# Tuning a minibinder against a Bacteroidota protein

The target is the large polyvalent protein associated domain-containing protein from Bacteroidota, possibly just one domain of it.

Target sequence: METVFVTADEAVERISISLQAHFPETVFAVRLEDPVTEREDICGIDVIWVDGPDRDQVEDLLDGFQGVSWDPKSGNLLSRMHHAVNAQGELVRVVYNIDYIFCDGPVEAFTQN

Starting binder: SPPIRFFVAVRVTVPIGGEVVSVDTLALVERAEDLRRVGEEIVEAVLEALRPHLTSDNPRYQIFFIMKQ

Folding the sequences together gives this model.
Amino acid sequence: METVFVTADEAVERISISLQAHFPETVFAVRLEDPVTEREDICGIDVIWVDGPDRDQVEDLLDGFQGVSWDPKSGNLLSRMHHAVNAQGELVRVVYNIDYIFCDGPVEAFTQN
Amino acid sequence: SPPIRFFVAVRVTVPIGGEVVSVDTLALVERAEDLRRVGEEIVEAVLEALRPHLTSDNPRYQIFFIMKQ
Repeated sequence: METVFVTADEAVERISISLQAHFPETVFAVRLEDPVTEREDICGIDVIWVDGPDRDQVEDLLDGFQGVSWDPKSGNLLSRMHHAVNAQGELVRVVYNIDYIFCDGPVEAFTQN
Repeated sequence: SPPIRFFVAVRVTVPIGGEVVSVDTLALVERAEDLRRVGEEIVEAVLEALRPHLTSDNPRYQIFFIMKQ
């Protein structure tokens, strides 16, 4: 099975497309965080919106771009596998070169509660 | 093979005076079993520093555990 590596810049684009497809009436800002240190290649993404879906809905959607999850029962990090079908109809494994996604929204609801 | 490195990324978000304030931390952690504890300690430390300024009892935080080779 072939593995496709998705750059952080392309991951931003794919996240933006996914958000627009699932929440077409919401305006999202999706950005790479600037690396402020020479720390290795840690890549973070910010997702920000003012009005729109609850944060849980967005986080559930964006969970499909995460490479690990925390298992509270075992106390271990677990690798997550992502798959796609390419233009030739072949199943491929997808690895996103991103380390975290912070979701900050909906900002209006947070500041009024 | 290179040693595995562990990090915890934390964002604490609070409303202060009708504005949203976020404090970000990225910390290196020596062992995987310490990731949750270090993340929780960071949240508590940040919340303690911000506590006099809070306008609500509902701060939010996000914690990510990161593994790099």

Every structure and binding effect described here is computed rather than measured.

1. Is R5V/R11N/K68H likely to harm binding? Yes, likely a great deal. The variant has no reliable modelled pose. In the starting binder, Arg11 forms salt bridges with the target's Glu33, Asp46 and Asp104, and Lys68 pairs with its Asp99, while Arg5 makes no lasting contact. Stripping positive charge from such an acidic surface is the probable cause, though the mutations are not tested separately.

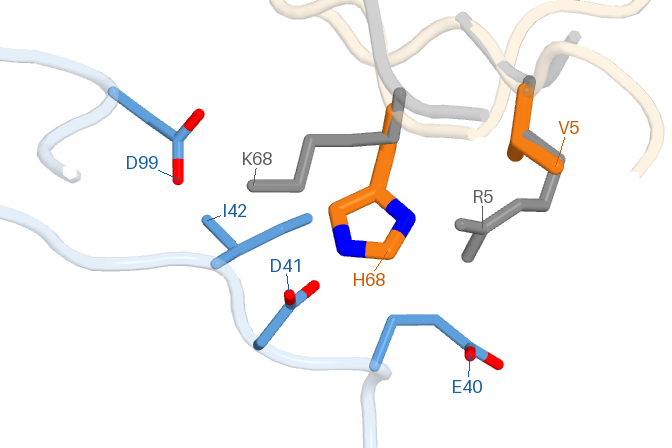
K68H and R5V overlaid on the earlier pose near the target's Asp41 and Asp99, with old side chains gray, new ones orange and target residues blue. Here and below, any dashes link polar atoms that lie close in one sampled model; the discussion ignores those that don't recur across predictions.

2. Is T13E/G18L/E19W expected to increase affinity? No; a decrease is expected. The binder's Thr13 rests against the target's Phe110. Glutamate gives that up for a salt bridge to the target's Arg55, but also approaches its Asp104, which may repel it. The binder's Gln62 loses its hydrogen bond to Asp104 and its Arg60 leaves Phe110, while the new Leu18 and Trp19 add little contact.

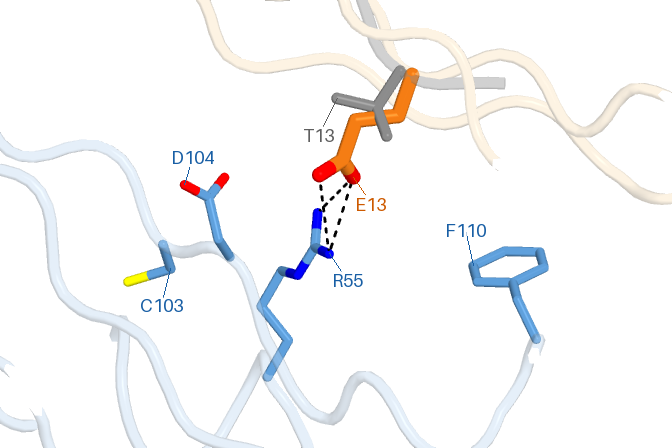
T13E with the target's Arg55, Asp104 and Phe110.

3. Pick the word for the predicted binding of F64E/I66V: stronger or weaker? Much weaker. No dependable pose emerges. The binder's Phe64 lies over the target's Tyr100, Ile101 and Phe102, and its Ile66 meets Asp99 and Tyr100. Adding negative charge to an already acidic region while trimming a neighbouring side chain plausibly undermines this patch.

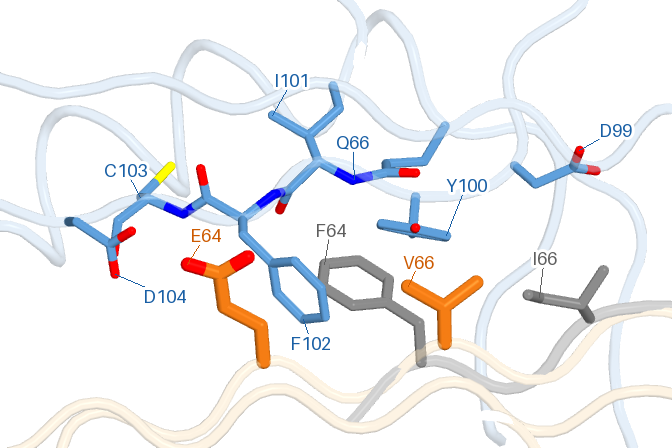
F64E and I66V overlaid on the earlier pose, beside the target's Asp99, Tyr100, Ile101 and Phe102.

4. With D24E/L26T, would you predict a stronger or weaker binder? A far weaker one. Its position on the target becomes uncertain. The binder's Leu26 nestles against the target's Arg39 and Ile42 and hydrogen-bonds to Arg39 through its backbone. Threonine offers less nonpolar surface, which may loosen that fit, and Glu24 preserves a negative charge that already sits near the target's Glu33.

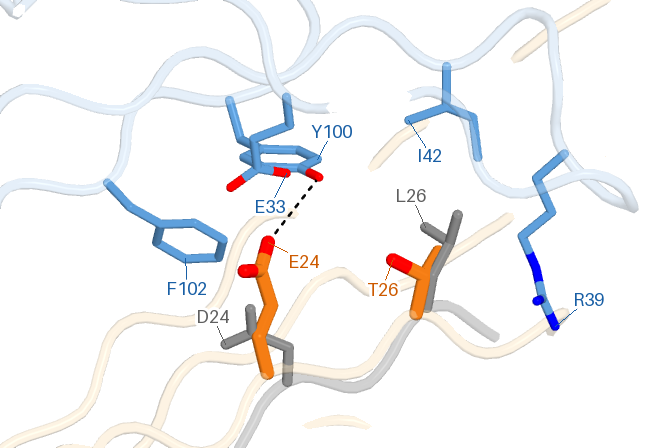
L26T and D24E with the target's Glu33, Arg39 and Ile42.

5. Following V10Y/L26W, how does predicted binding compare with the running best? It is much worse. The complex cannot be modelled with confidence. Tryptophan may be too bulky for the spot Leu26 fills beside the target's Arg39 and Ile42. The binder's Val10 only grazes the target's Phe102, but a large tyrosine there could also disturb the binder's own fold.

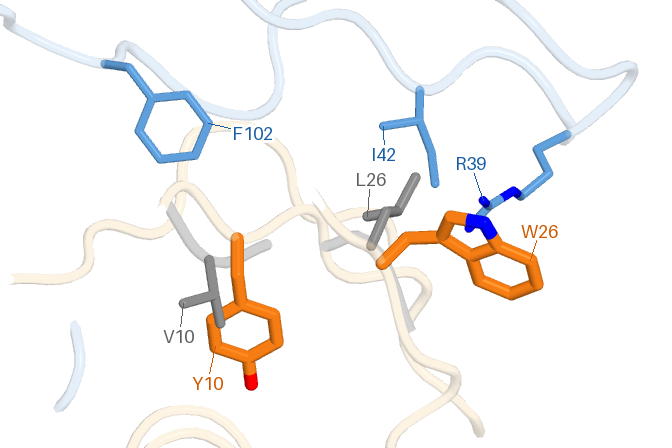
L26W and V10Y overlaid on the earlier pose, near the target's Arg39, Ile42 and Phe102.

6. Is L26A/Q62S likely to be harmful to binding? Yes, likely very harmful. No convincing pose is found. The binder's Gln62 touches the target's Phe102 and hydrogen-bonds to its Cys103 backbone and Asp104, and serine is probably too short to do the same. Alanine, meanwhile, removes most of the Leu26 side chain that meets the target's Arg39 and Ile42.

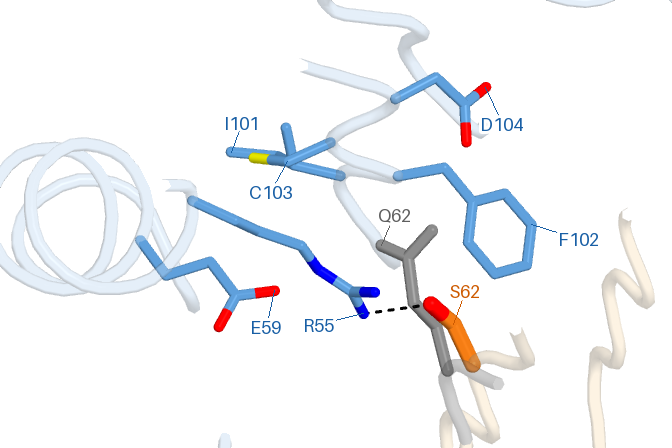
Q62S with the target's Phe102, Cys103 and Asp104.

7. Is P59V/F64K expected to increase affinity? Yes, an increase is expected. The binder's Lys64 still lies against the target's Tyr100 and Phe102, and adds a hydrogen bond to its Ile101 backbone. Lysine's hydrocarbon stem and positive tip may suit this aromatic, acidic region in a way glutamate did not. Val59 only brushes the target's Phe110, but the binder's adjacent Asn58 now hydrogen-bonds to that residue's backbone, so either mutation could be responsible. Both carry forward in the new running best.

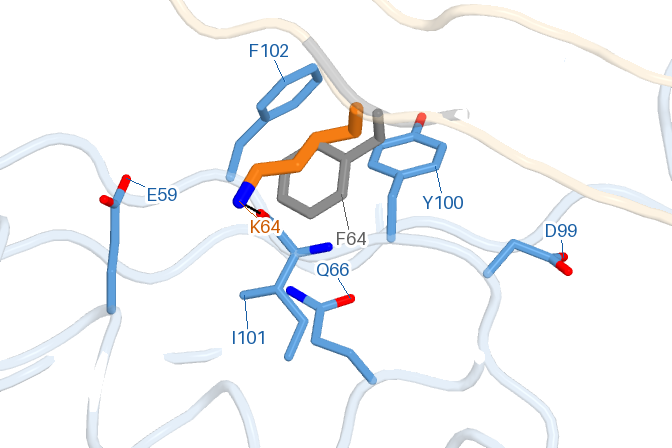
F64K with the target's Tyr100, Ile101 and Phe102.

8. Which word fits the predicted binding of E19R/A45S: stronger or weaker? Neither; it is about equal. Neither binder position holds a contact with the target, before or after, which may be why even a charge reversal passes unnoticed. The binder's Ile66 picks up the target's Ile42 without evident benefit, and the running best stays.

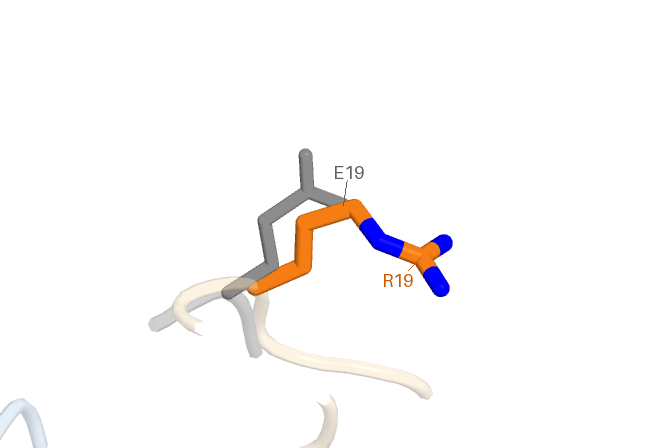
E19R, with no target residue near enough to draw.

9. Would A45S/T55D make a stronger or weaker binder? Neither; it is predicted to be comparable. The binder's helix position 45 and loop position 55 both stay clear of the target. As in step 8, the binder's Arg60 is no longer near the target's like-charged Arg55, yet this brings no gain. The mutations are not kept.

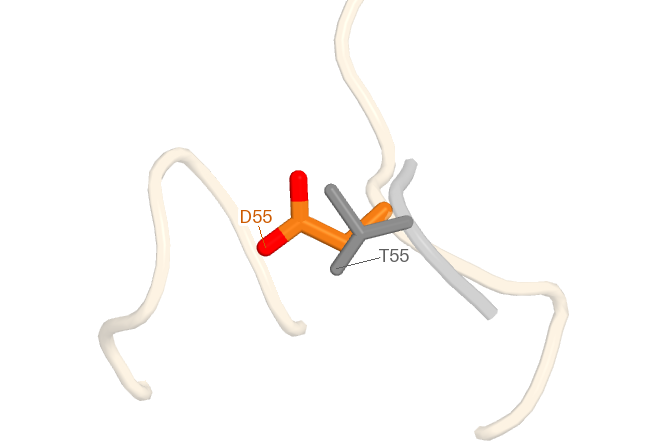
T55D, with no target residue within drawing distance.

10. After V46T/H53R, how does the binder compare with the running best? It is predicted to bind comparably. Both residues belong to the binder's helix, and neither the old nor the new side chains engage the target. Extra positive charge seems to offer little without a partner in reach, and the running best is unchanged.

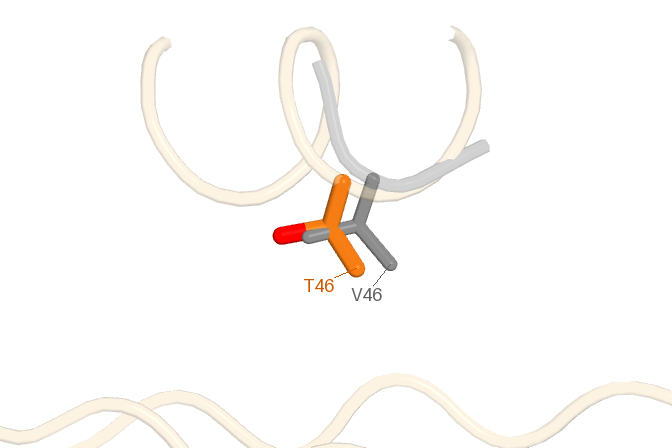
V46T, with no target residue close enough to show.

11. Is F7L/E19R/V46T likely to harm binding? No, it is likely beneficial. The binder's Leu7 meets the target's Arg39 and Ile42 just as Phe7 does, while Arg19 and Thr46 stay out of contact. Since E19R and V46T each appeared in a neutral pair, F7L is the likeliest contributor, although it is never tested alone. Leucine may simply fit better; the contacts do not settle it. All three mutations join the running best.

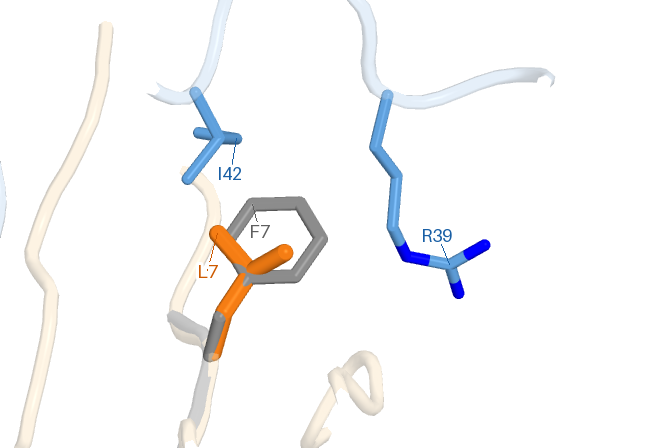
F7L with the target's Arg39 and Ile42.

12. Is Q62Y/K68Y expected to raise affinity? No; a large decrease is expected. The binder no longer has a trustworthy pose. Tyrosine is probably too bulky and rigid to reproduce Gln62's hydrogen bonds to the target's Cys103 and Asp104. Nor can it replace Lys68, which now hydrogen-bonds to the target's Asp41 backbone as well as forming the salt bridge with Asp99.

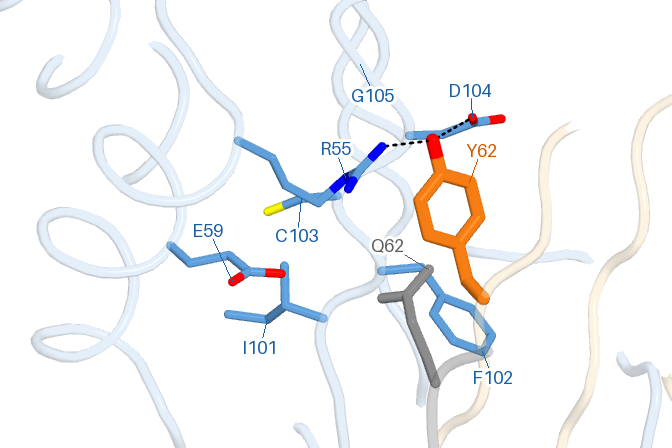
Q62Y with the target's Phe102, Cys103 and Asp104.

13. Pick the word for the predicted binding of A27S/E33D: stronger or weaker? Neither; about equal. The binder's residue 27 only skims the target's Arg39, whether alanine or serine, and its residue 33 makes no sustained contact. These conservative swaps leave the interface much as it was and are not carried forward.

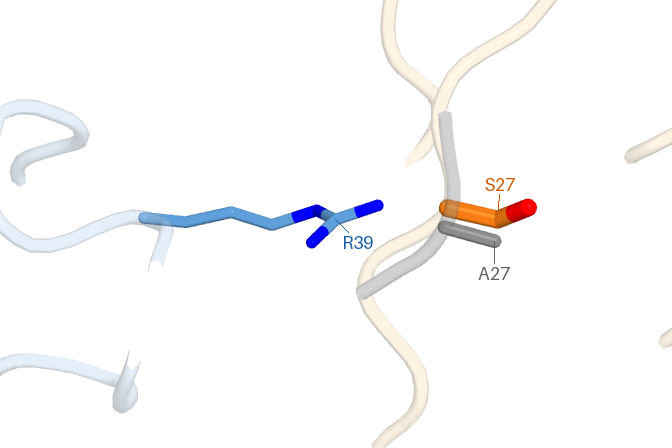
A27S beside the target's Arg39.

14. With L7Y/D24E, would you expect a stronger or weaker binder? A much weaker one, by prediction. Tyr7 keeps the target's Ile42 but loses Arg39. The binder's Leu26 also parts from Arg39, and its Arg36 from the target's Trp70. Glu24 gains a hydrogen bond to the target's Tyr100 and contact with Phe102, yet remains near the like-charged Glu33. The bulkier ring or the longer acid may shift the binder's seating, costing more than the new contacts return.

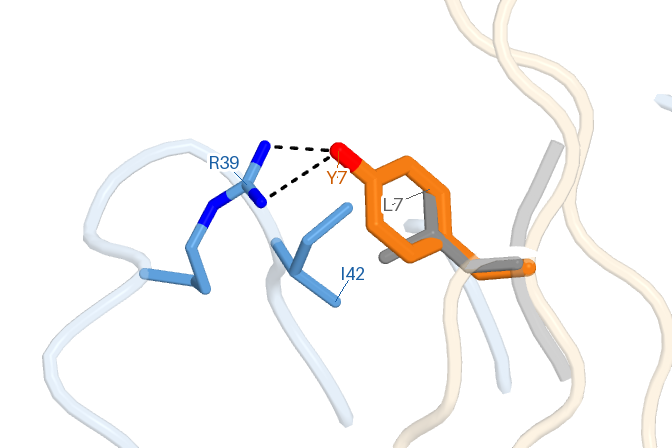
L7Y with the target's Arg39 and Ile42.

15. Following L28P/F65Y, how does the binder compare with the running best? Its modelled binding is similar. The binder's Tyr65 sits against the target's Trp70 and Leu77 as Phe65 does, suggesting that the ring matters and the hydroxyl is tolerated. Pro28 makes fuller contact with the target's Arg39 than leucine does, but the pair brings no net gain and is not kept.

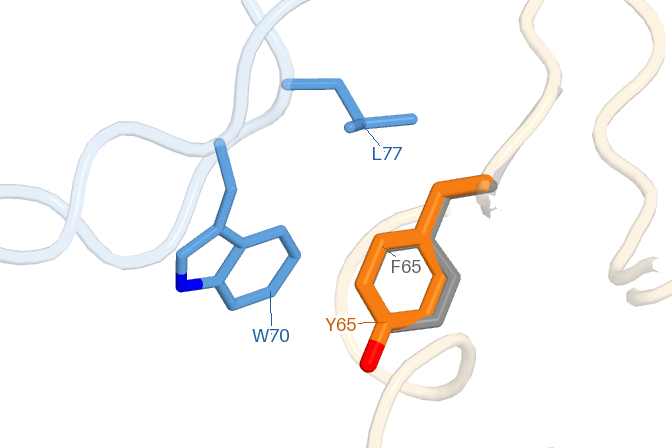
F65Y with the target's Trp70 and Leu77.

16. Is L7F/L28M/R36G likely to be harmful to binding? Yes, likely harmful. The restored Phe7 touches the target's Ile42 but not Arg39, and Met28 loses leucine's slight contact with Arg39. Glycine all but erases the contact between the binder's Arg36 and the target's Trp70, and may also destabilise the binder's helix. The result fits a preference for Leu7 without proving it.

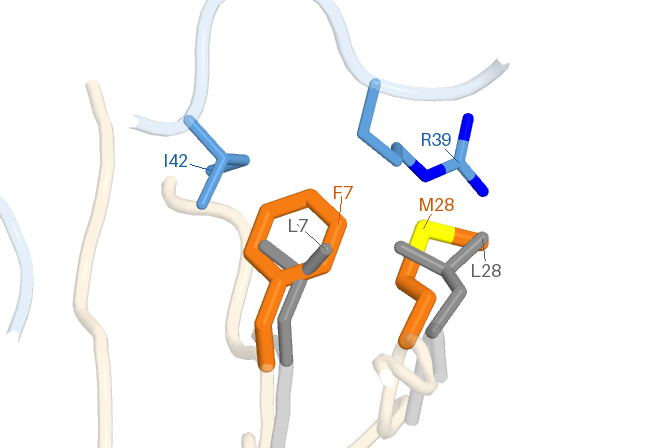
L7F and L28M near the target's Arg39 and Ile42.

17. Is T13F/V20T/R60M expected to increase affinity? No; a decrease is expected. All three binder positions border the target's Phe110. Phe13 and Met60 keep that contact, with Phe13 also reaching the target's Asp104, but the more polar Thr20 scarcely touches the ring. The binder's Asn58 loses both its contact and its backbone hydrogen bond with Phe110, which may explain the drop.

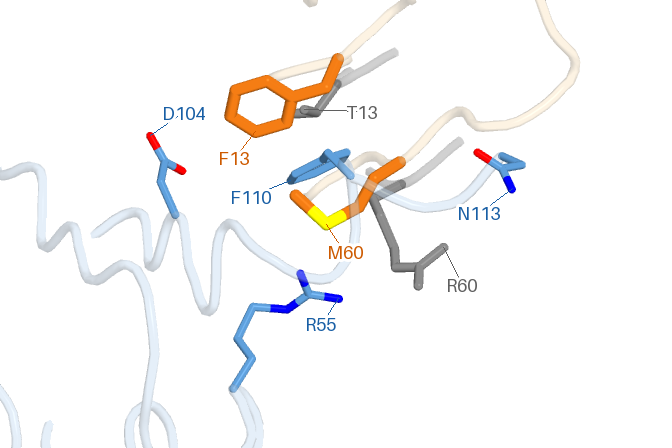
R60M and T13F with the target's Arg55, Asp104 and Phe110.

The best design overall comes from step 11 and carries F7L/E19R/V46T/P59V/F64K. It is predicted to bind far better than the starting binder, with a confidently modelled interface.

Final binder: SPPIRFLVAVRVTVPIGGRVVSVDTLALVERAEDLRRVGEEIVEATLEALRPHLTSDNVRYQIKFIMKQ

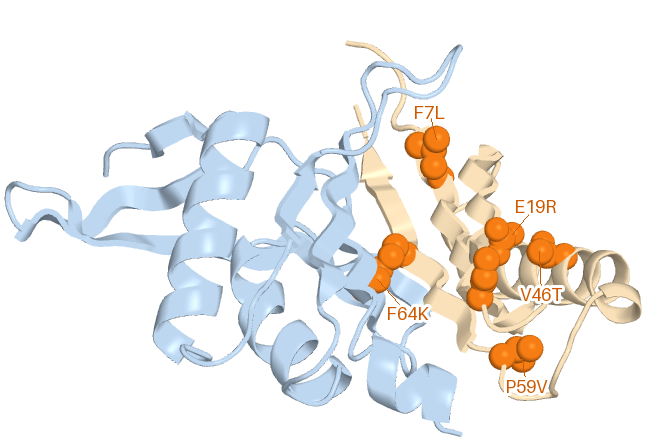
The whole final complex, with the target pale blue, the binder pale orange and side chains that differ from the start as orange spheres.

What does this target want? Since mutations came in groups, individual preferences are inferences, but the predictions favor a binder that meets its acids with positive charge. Arg11 serves the target's Glu33, Asp46 and Asp104, Lys68 its Asp99, and Arg5, in the final model, its Asp41. Along the target's strand from Tyr100 to Asp104, they favor long side chains that can both pack and hydrogen-bond, namely Gln62 and Lys64, flanked by nonpolar Ala9 and Ile66.

Around that centre, the predictions favor leucines at binder positions 7 and 26 against the target's Arg39 and Ile42. The target's Trp70 and Leu77 take an aromatic ring at binder position 65, supported by Leu35 and Arg36. Its Phe110 is best left surrounded by the binder's Thr13, Pro15, Val20, Asn58 and Arg60.

The predictions argue against acids at binder positions 13 and 64, a longer acid at 24, aromatics at 7, resizing Leu26, and replacing Arg11, Gln62 or Lys68. Changes confined to residues that stay clear of the target make little predicted difference.